# Side-chain edits in a minibinder against methylated-DNA--protein-cysteine methyltransferase

A phenylalanine on a target helix stood out at this site, surrounded by side chains from the binder's third and fourth helices. The target was methylated-DNA--protein-cysteine methyltransferase, and the binder was a 76-residue minibinder. All structures and effects on binding were computed, not measured.

Target sequence: MRESTALGDSTETPTDTRTEATDPHDAADRFDRTGAEIQQVFSLEPGAVDDLRTRLAQTAEARDLADVAYRTLDSPVGPLLLAATPLGLVRVAFAREDFDTVLQTLAKKISPRILEAPDRLDTVAAQLAEYFAGTRRAFDVPLDYALSTGFRQTVQHYLPHIAYGHTQTYKEVAAHVGNPAAVRAVGTACATNPLPVVVPCHRVLRTDRGLGGYLGGLEAKTTLLTLEQAA

Starting binder sequence: MDEELFRRMVRRLRRSKFPERDRAALDEFLSLLEGMPEYSGKEKMVMIILYLEQGVFPIYFDLAEELLEEVREARR

Predicted structure:
Amino acid sequence: MRESTALGDSTETPTDTRTEATDPHDAADRFDRTGAEIQQVFSLEPGAVDDLRTRLAQTAEARDLADVAYRTLDSPVGPLLLAATPLGLVRVAFAREDFDTVLQTLAKKISPRILEAPDRLDTVAAQLAEYFAGTRRAFDVPLDYALSTGFRQTVQHYLPHIAYGHTQTYKEVAAHVGNPAAVRAVGTACATNPLPVVVPCHRVLRTDRGLGGYLGGLEAKTTLLTLEQAA
Amino acid sequence: MDEELFRRMVRRLRRSKFPERDRAALDEFLSLLEGMPEYSGKEKMVMIILYLEQGVFPIYFDLAEELLEEVREARR
């Protein structure tokens, strides 16, 4: 009878991975190393490259040159990549998904006009920080569901109605979205959720209370459920 | 010298081969920089290299390194 929707707060530790580089650096480290090289080549003062990176992002915003803005965010479930279109947050990714691969997919499916523009993502980053700190139970940011369609999107629109601190089974979700036989399709919709954490697919469990799968890995799902004190 | 290097960098990038969607995005960005008198040629070159580094395909990374090397040699 009582409607249950909520998103909340937790803690997370970011991690980087190096999988295909002959260079020992990960994706985050490559930005730092290239910045130092640029500073050396152009004889720039310390901080000048970061200043120009900020001005680039601001210029792209002012001139409507980036269709997708992104940033990273440290979190208790590892580093997250956040991406937004003018319509809203379009992607949340865990580091294990490989941020370069995620960005390449965004370039193909949405637009190659992608730029690191952290200011565009300040509101959702702040809400995620509050969520991981345990002081926020629901997100209040526009969402862009451009990366899903059909029944998957229907399920993903429903998931925020599962209240913070509560869970449902895949079967219960199928019933709630009006297709009680579609339990496997609900599982697929959760496994392919482009907006984890914010769209709370971690709140969906197997009937036997097993975790099932999770895009960020089962340790991340456990961390989020523990943060929310989910029954 | 930096204004001339910037113009050379733009000409090189406009002649480089890219997929059509990437080509259009790059050309739009280059045209914007050419029309921004508030940034020096040096600053514009740095912004181009930063733009390419944030690009989502490996070709952008290789090109950013090539451009950096060209500037390094020109400034020796």
């Amino acid at each position: 009878m009582r409607e249950s929707t909520a998103l909340g707060d937790s803690t997370e530790t970011p991690t980087d991975t190096r999988t295909e580089a002959t260079d020992p650096h990960d994706a985050a480290d490559r930005f730092d190393r290239t910045g130092a090289e640029i500073q050396q080549v152009f004889s720039l003062e310390p901080g000048a490259v970061d200043d120009l990176r900020t001005r680039l992002a601001q210029t792209a915003e002012a001139r409507d040159l980036a269709d997708v803005a992104y940033r990273t965010l440290d979190s208790p479930v590892g580093p997250l990549l956040l991406a937004a279109t003018p319509l809203g947050l379009v992607r949340v990714a865990f580091a294990r998904e490989d941020f370069d691969t995620v960005l390449q997919t965004l370039a193909k499916k949405i637009s190659p006009r992608i730029l690191e523009a952290p200011d565009r993502l300040d509101t959702v980053a702040a809400q995620l920080a509050e969520y991981f700190a345990g002081t926020r139970r629901a997100f209040d940011v526009p969402l862009d569901y451009a990366l899903s369609t059909g029944f998957r999107q229907t399920v993903q629109h429903y998931l925020p109605h599962i209240a913070y601190g509560h869970t449902q089974t895949y079967k219960e979700v199928a019933a709630h979205v009006g297709n009680p036989a579609a339990v496997r399709a609900v599982g697929t919709a959760c496994a392919t959720n482009p907006l984890p954490v914010v769209v709370p697919c971690h709140r969906v469990l197997r009937t036997d209370r097993g975790l099932g799968g999770y895009l960020g890995g089962l340790e991340a799902k456990t961390t989020l459920l523990t943060l929310e004190q989910a029954a | 010298m930096d204004e001339e290097l910037f113009r050379r960098m733009v000409r090189r990038l406009r002649r480089s081969k890219f997929p059509e969607r990437d080509r259009a995005a790059l050309d739009e960005f280059l045209s914007l920089l050419e029309g921004m008198p508030e940034y020096s040629g040096k600053e514009k070159m740095v912004m181009i290299i930063l733009y390419l580094e944030q690009g989502v395909f490996p070709i952008y990374f290789d090109l950013a390194e090539e451009l950096l090397e060209e500037v390094r040699e020109a400034r020796r």

Each mutant was made by editing the parent, the best binder so far. Edits were carried forward only when they improved predicted binding.

## 1. p.Tyr51Thr and p.Leu68Tyr

Introducing p.Tyr51Thr and p.Leu68Tyr decreased the binder's predicted affinity. On helix 3, Tyr51 had rested against target Leu115, which threonine did not reach. On helix 4, Tyr68 gained a hydrogen bond to the backbone of target Thr34 but lost leucine's contacts with target Glu37 and Phe42. The binder also shifted, breaking polar links to target Arg55 and Glu116. Lost hydrophobic packing at either position may have been responsible.

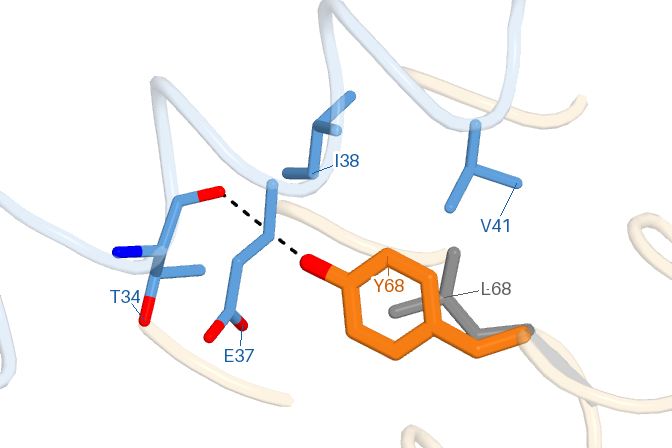
The p.Leu68Tyr edit, with the old binder overlaid on the new pose, the old side chain gray, the new one orange and target Thr34, Glu37, Ile38 and Val41 blue. Here and below, any dashes link polar atoms that lie close in one sampled model; some don't hold up in repeat predictions, and the text doesn't count them.

## 2. p.Val46Ile and p.Val56Leu

For the mutant with p.Val46Ile and p.Val56Leu, the modelled strength of binding persisted. Ile46 on helix 3 kept valine's contacts with target Ile38, Phe42 and Leu52 and also reached Leu44. In the following binder loop, Leu56 traded target Gln104 and Ala107 for Pro112. Slightly larger aliphatic side chains apparently fitted without net benefit.

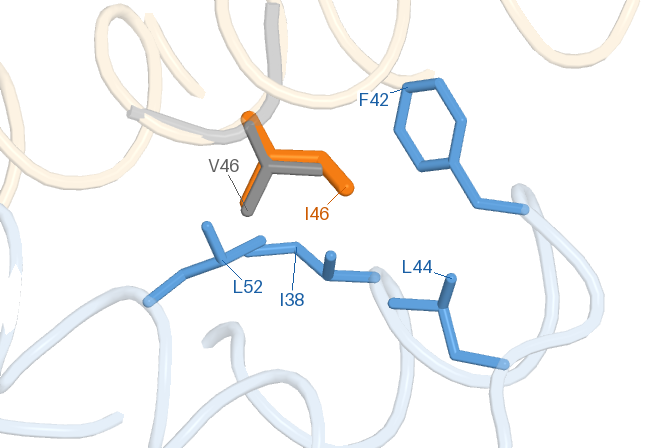
The p.Val46Ile edit among target Ile38, Phe42, Leu44 and Leu52.

## 3. p.Glu53Gln

The main point about p.Glu53Gln was that it left the predicted interaction essentially alone. Glu53 on binder helix 3 had made a hydrogen bond to target Thr34, whereas glutamine only lay against it. Neither that bond nor the negative charge seemed necessary.

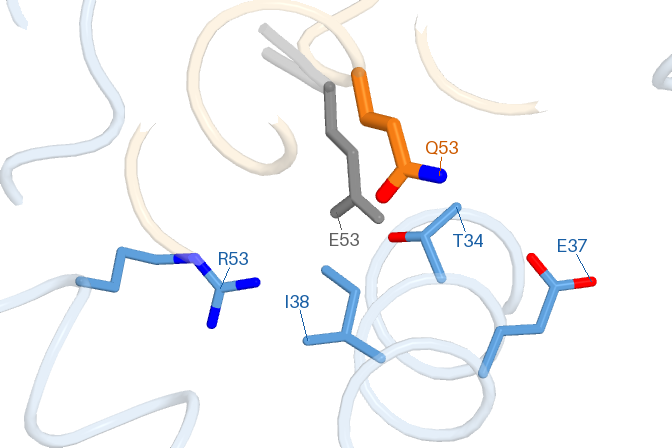
The p.Glu53Gln edit with target Thr34, Glu37, Ile38 and Arg53.

## 4. p.Phe57Gly

Relative to the parent, p.Phe57Gly made the computed interaction neither stronger nor weaker. Phe57 in the binder loop had leaned on target Gln104 and Lys108, while glycine only grazed Gln104. An aromatic ring against these polar side chains probably contributed little.

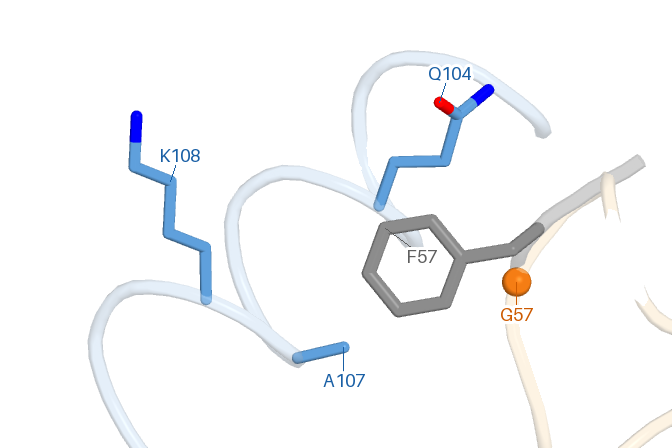
The p.Phe57Gly edit with target Gln104, Ala107 and Lys108.

## 5. p.Ile49Glu and p.Val71Met

With p.Ile49Glu and p.Val71Met, the binder's predicted hold was neither tighter nor looser. Glu49 on helix 3 kept target Ile38 but lost Phe42, and Met71 on helix 4 kept target Phe42 but lost Val41. Burying a charge against hydrophobic residues is usually costly, so binder position 49 may have been partly open to solvent.

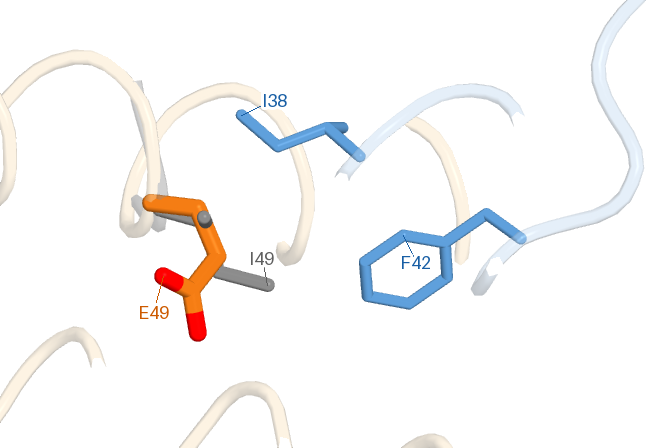
The p.Ile49Glu edit beside target Ile38 and Phe42.

## 6. p.Glu43Gln and p.Arg72Trp

Introducing p.Glu43Gln and p.Arg72Trp left predicted affinity about the same. Binder Glu43 on helix 3 had formed a salt bridge with target Arg55, as had binder Arg72 on helix 4 with target Glu37. The replacements lost those bridges but stayed against target Leu52 and Val41, respectively. Surface ion pairs compete with water, which may explain why these were dispensable.

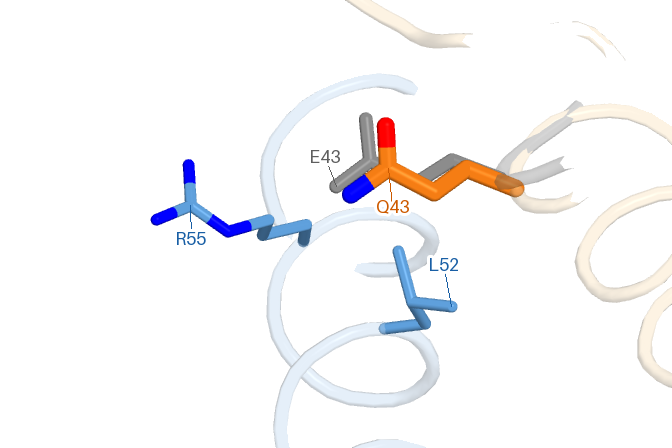
The p.Glu43Gln edit beside target Leu52 and Arg55.

## 7. p.Phe57Met and p.Val71Leu

For the mutant with p.Phe57Met and p.Val71Leu, computed binding strength held steady. Binder Met57 gave up target Gln104 and Lys108 and found no lasting partner, again suggesting that the ring was unnecessary. Binder Leu71, like methionine before it, kept target Phe42 and lost Val41.

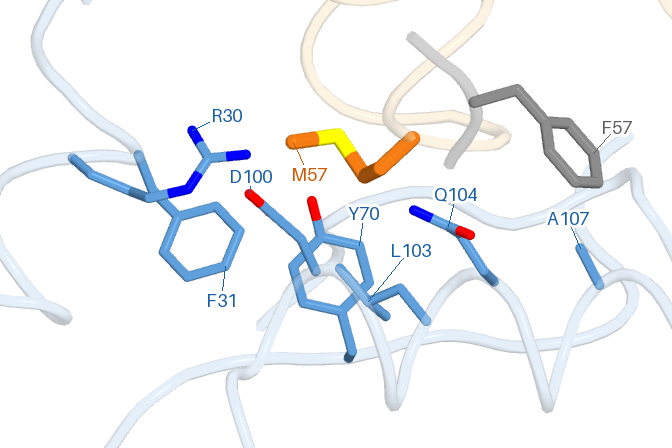
The p.Phe57Met edit with target residues including Phe31, Asp100, Gln104 and Ala107.

## 8. p.Glu53Met

The finding for p.Glu53Met was that it left the modelled interaction about as strong as before. Methionine touched target Thr34 without glutamate's hydrogen bond. Neighbouring binder Gln54 met target Arg53 and lost its bond to the backbone of target Glu116. That bond had also disappeared in mutants 2 and 4 without evident cost.

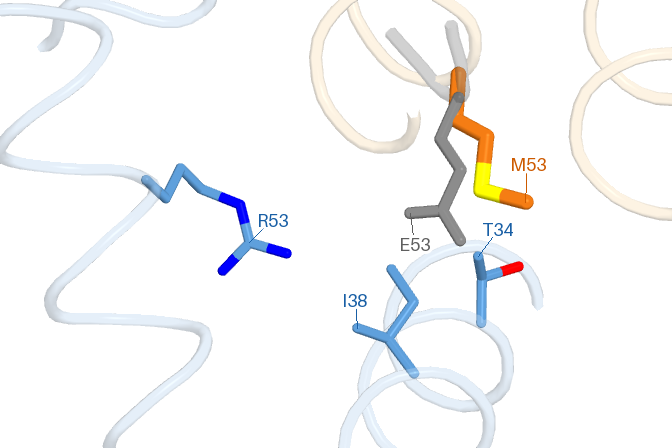
The p.Glu53Met edit with target Thr34, Ile38 and Arg53.

## 9. p.Arg15Gly and p.Phe61Pro

Compared with the parent, p.Arg15Gly and p.Phe61Pro made predicted binding neither stronger nor weaker. Position 15 on binder helix 1 had no stable target contact before or after. In the binder loop, Pro61 lost phenylalanine's contact with target Arg30. The binder shifted and its Gln54 met target Phe31 and Arg53, so the loss may have been either minor or offset.

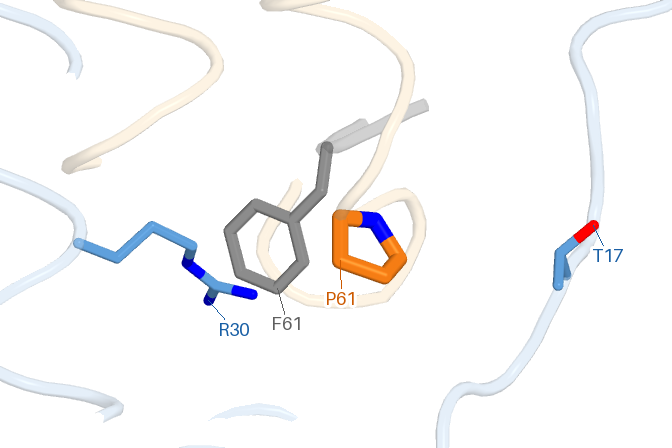
The p.Phe61Pro edit with target Thr17 and Arg30, the old binder overlaid on the new pose.

## 10. p.Pro58Arg

With p.Pro58Arg, the binder's predicted hold became far tighter, and this mutant became the parent. Pro58, in the loop between helices 3 and 4, had only brushed target Gln104. Arginine lay against target Phe31 and formed a salt bridge with target Asp100. The backbone of binder Gly55 also gained a hydrogen bond to target Tyr70, while binder helix 2 lost contacts with target Ile110 and Arg113.

Arginine probably suited this spot because its long side chain can pack on an aromatic ring while pairing with a carboxylate. Removing proline may also have let the loop settle differently.

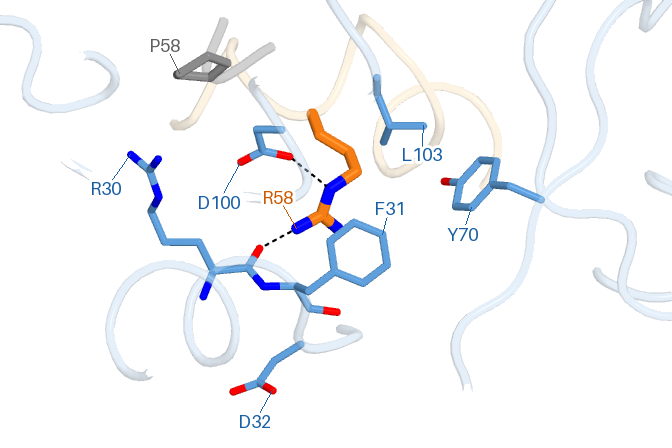
The p.Pro58Arg edit with target residues including Phe31, Tyr70 and Asp100, the old binder overlaid on the new pose.

## 11. p.Ile59Leu and p.Arg75Leu

Introducing p.Ile59Leu and p.Arg75Leu into the new parent left its predicted affinity essentially unchanged. In the binder loop, Leu59 kept target Gln104 but lost Asp100. Near the end of helix 4, Arg75 had touched target Phe42 and bonded to the backbone of Val41, which leucine merely skimmed. These contacts appeared to be peripheral.

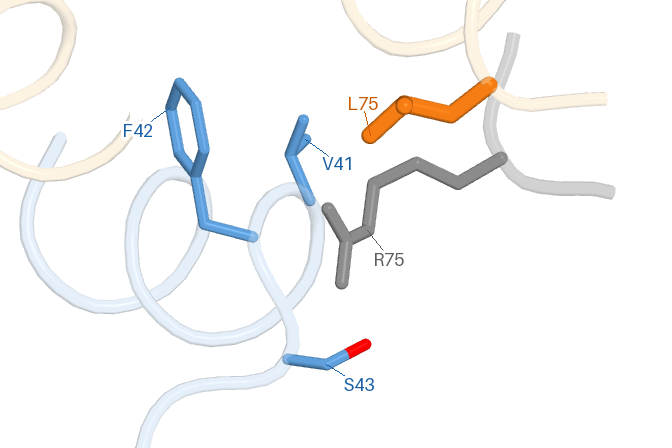
The p.Arg75Leu edit with target Val41, Phe42 and Ser43.

## 12. p.Tyr39Trp and p.Glu43Tyr

For the mutant with p.Tyr39Trp and p.Glu43Tyr, modelled binding strength persisted. Trp39, in the loop before helix 3, kept target Arg55 and added Thr59, which binder Met36 ceased to touch. Binder Tyr43 met target Leu52 as glutamate had. The added aromatic bulk seemed to redistribute packing without improving it.

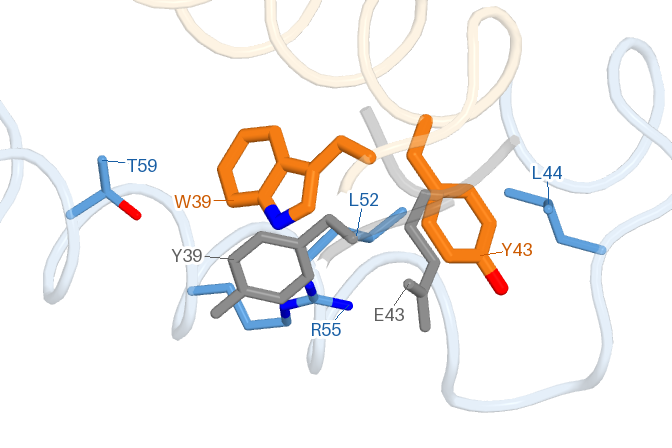
The p.Tyr39Trp and p.Glu43Tyr edits with target Leu44, Leu52, Arg55 and Thr59.

## 13. p.Ile49Val and p.Arg58Asp

The thing to know about p.Ile49Val with p.Arg58Asp was that the pair greatly weakened the predicted interaction. Binder Val49 kept target Ile38 but lost Phe42. Binder Asp58 made a hydrogen bond to target Gln104 in place of arginine's contacts with Phe31 and Asp100, and the bond from binder Gly55 to target Tyr70 disappeared.

Position 58 was the likelier cause, since position 49 had lost the same contact harmlessly in mutant 5. A short, negative side chain is poorly suited to pairing with target Asp100, although the edit was not tested alone.

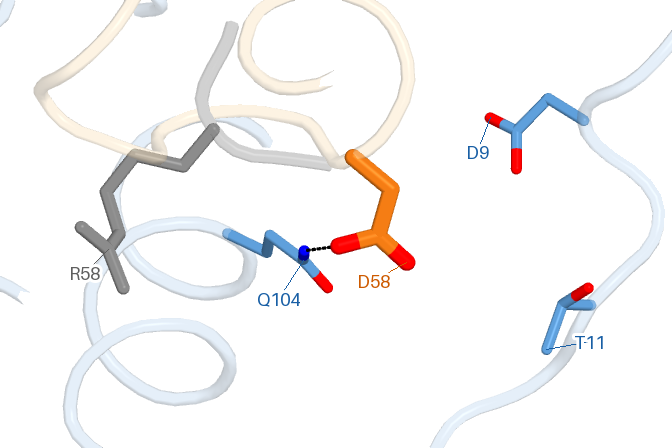
The p.Arg58Asp edit with target Asp9, Thr11 and Gln104, the old binder overlaid on the new pose.

## 14. p.Ile49Tyr

Relative to the parent, p.Ile49Tyr made the computed interaction neither stronger nor weaker. Tyrosine stayed against target Ile38 and lost Phe42, as glutamate and valine had. This single edit supported the view that binder position 49 was permissive.

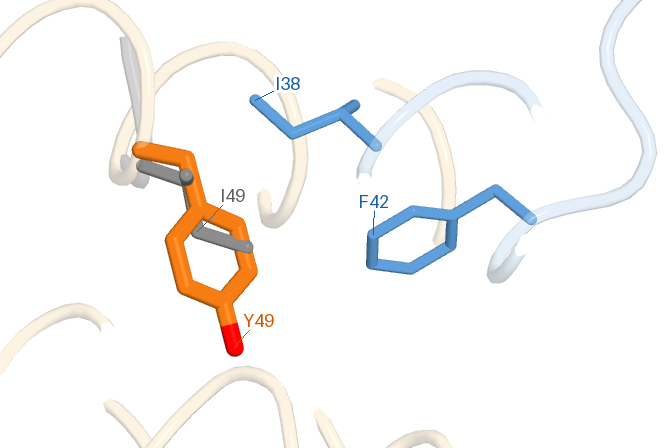
The p.Ile49Tyr edit beside target Ile38 and Phe42.

## 15. p.Val46Tyr and p.Glu53His

With p.Val46Tyr and p.Glu53His, the binder's predicted hold became far looser. Binder Tyr46 kept valine's partners and added target Leu44 and Val49, but binder Leu50 lost target Val49 and Leu52. Binder His53 lost the hydrogen bond to target Thr34 and gained contact with Phe31.

Position 46 had accepted isoleucine, so the much larger, polar-tipped ring may have crowded this hydrophobic patch and displaced binder Leu50. Position 53 had tolerated glutamine and methionine, but a cost from histidine could not be excluded.

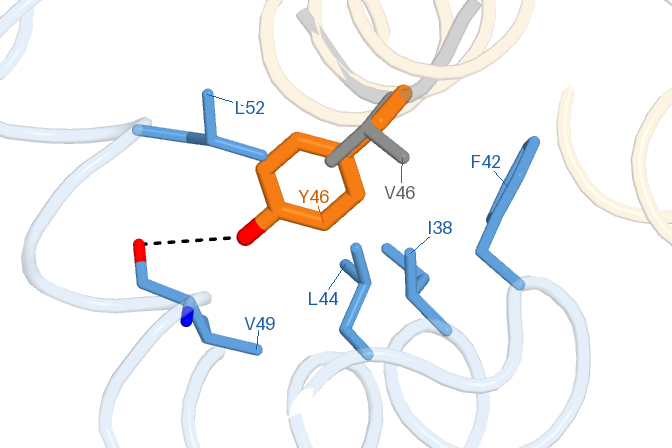
The p.Val46Tyr edit among target Ile38, Phe42, Leu44, Val49 and Leu52.

## 16. p.Ile59Ala

Introducing p.Ile59Ala left predicted affinity about where it was. Binder Ile59 had rested on target Asp100 and Gln104, whereas alanine made only glancing contact with target Thr15 and Gln104. Together with mutant 11, this suggested that the loop depended little on this side chain.

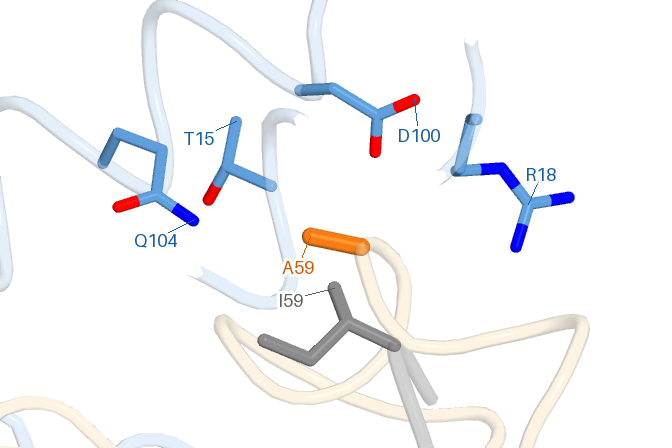
The p.Ile59Ala edit with target Thr15, Arg18, Asp100 and Gln104.

## 17. p.Ala25Pro and p.Phe61Lys

For the mutant with p.Ala25Pro and p.Phe61Lys, predicted binding strength grew, and both edits were kept. Pro25 on binder helix 2 touched target Pro112, as alanine had in the parent. In the binder loop, Lys61 gave up phenylalanine's contact with target Arg30 and scarcely reached Arg33. The contacts did not explain the gain, and neither edit could be credited alone.

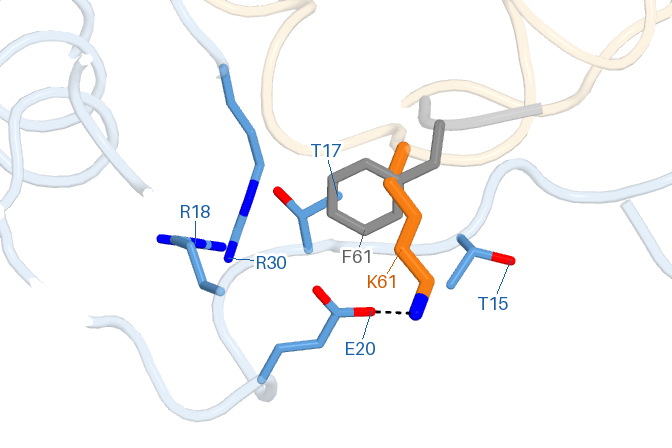
The p.Phe61Lys edit with target Thr15, Thr17, Arg18, Glu20 and Arg30.

## The final design and the target's preferences

Mutant 17 was the best overall, carrying p.Ala25Pro, p.Pro58Arg and p.Phe61Lys. Its predicted binding was far stronger than that of the starting binder, and its interface was modelled with confidence.

Final binder sequence: MDEELFRRMVRRLRRSKFPERDRAPLDEFLSLLEGMPEYSGKEKMVMIILYLEQGVFRIYKDLAEELLEEVREARR

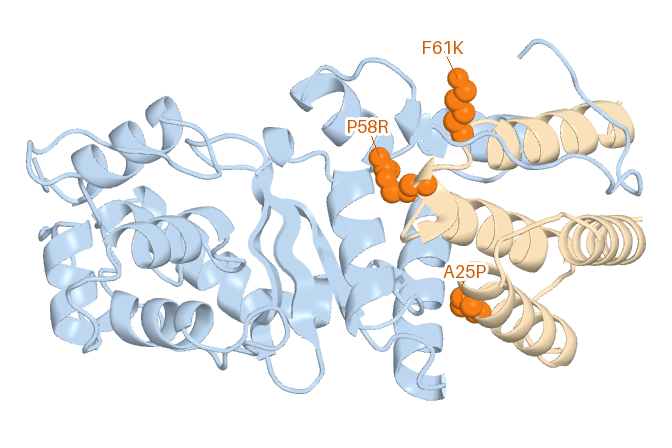
The whole final complex, with the target pale blue, the binder pale orange and the side chains that differ from the start as orange spheres.

The predictions most clearly favored arginine at binder position 58, against target Phe31 and paired with Asp100. They also favored keeping an aliphatic core around target Ile38, Phe42 and Leu52, with valine or isoleucine at binder position 46 and leucine at 68. Binder Leu50 shared that core but was never edited, and binder Tyr51 covered target Leu115. Proline at binder position 25 and lysine at 61 were favored as a pair.

Binder positions 39, 43, 49, 53, 56, 57, 59, 71, 72 and 75 accepted substitutions with little predicted effect, even when salt bridges or hydrogen bonds were lost. The predictions argued against aspartate at binder position 58, a bulky aromatic at 46, and threonine at 51 combined with tyrosine at 68, although each of these cautions came from a double mutant.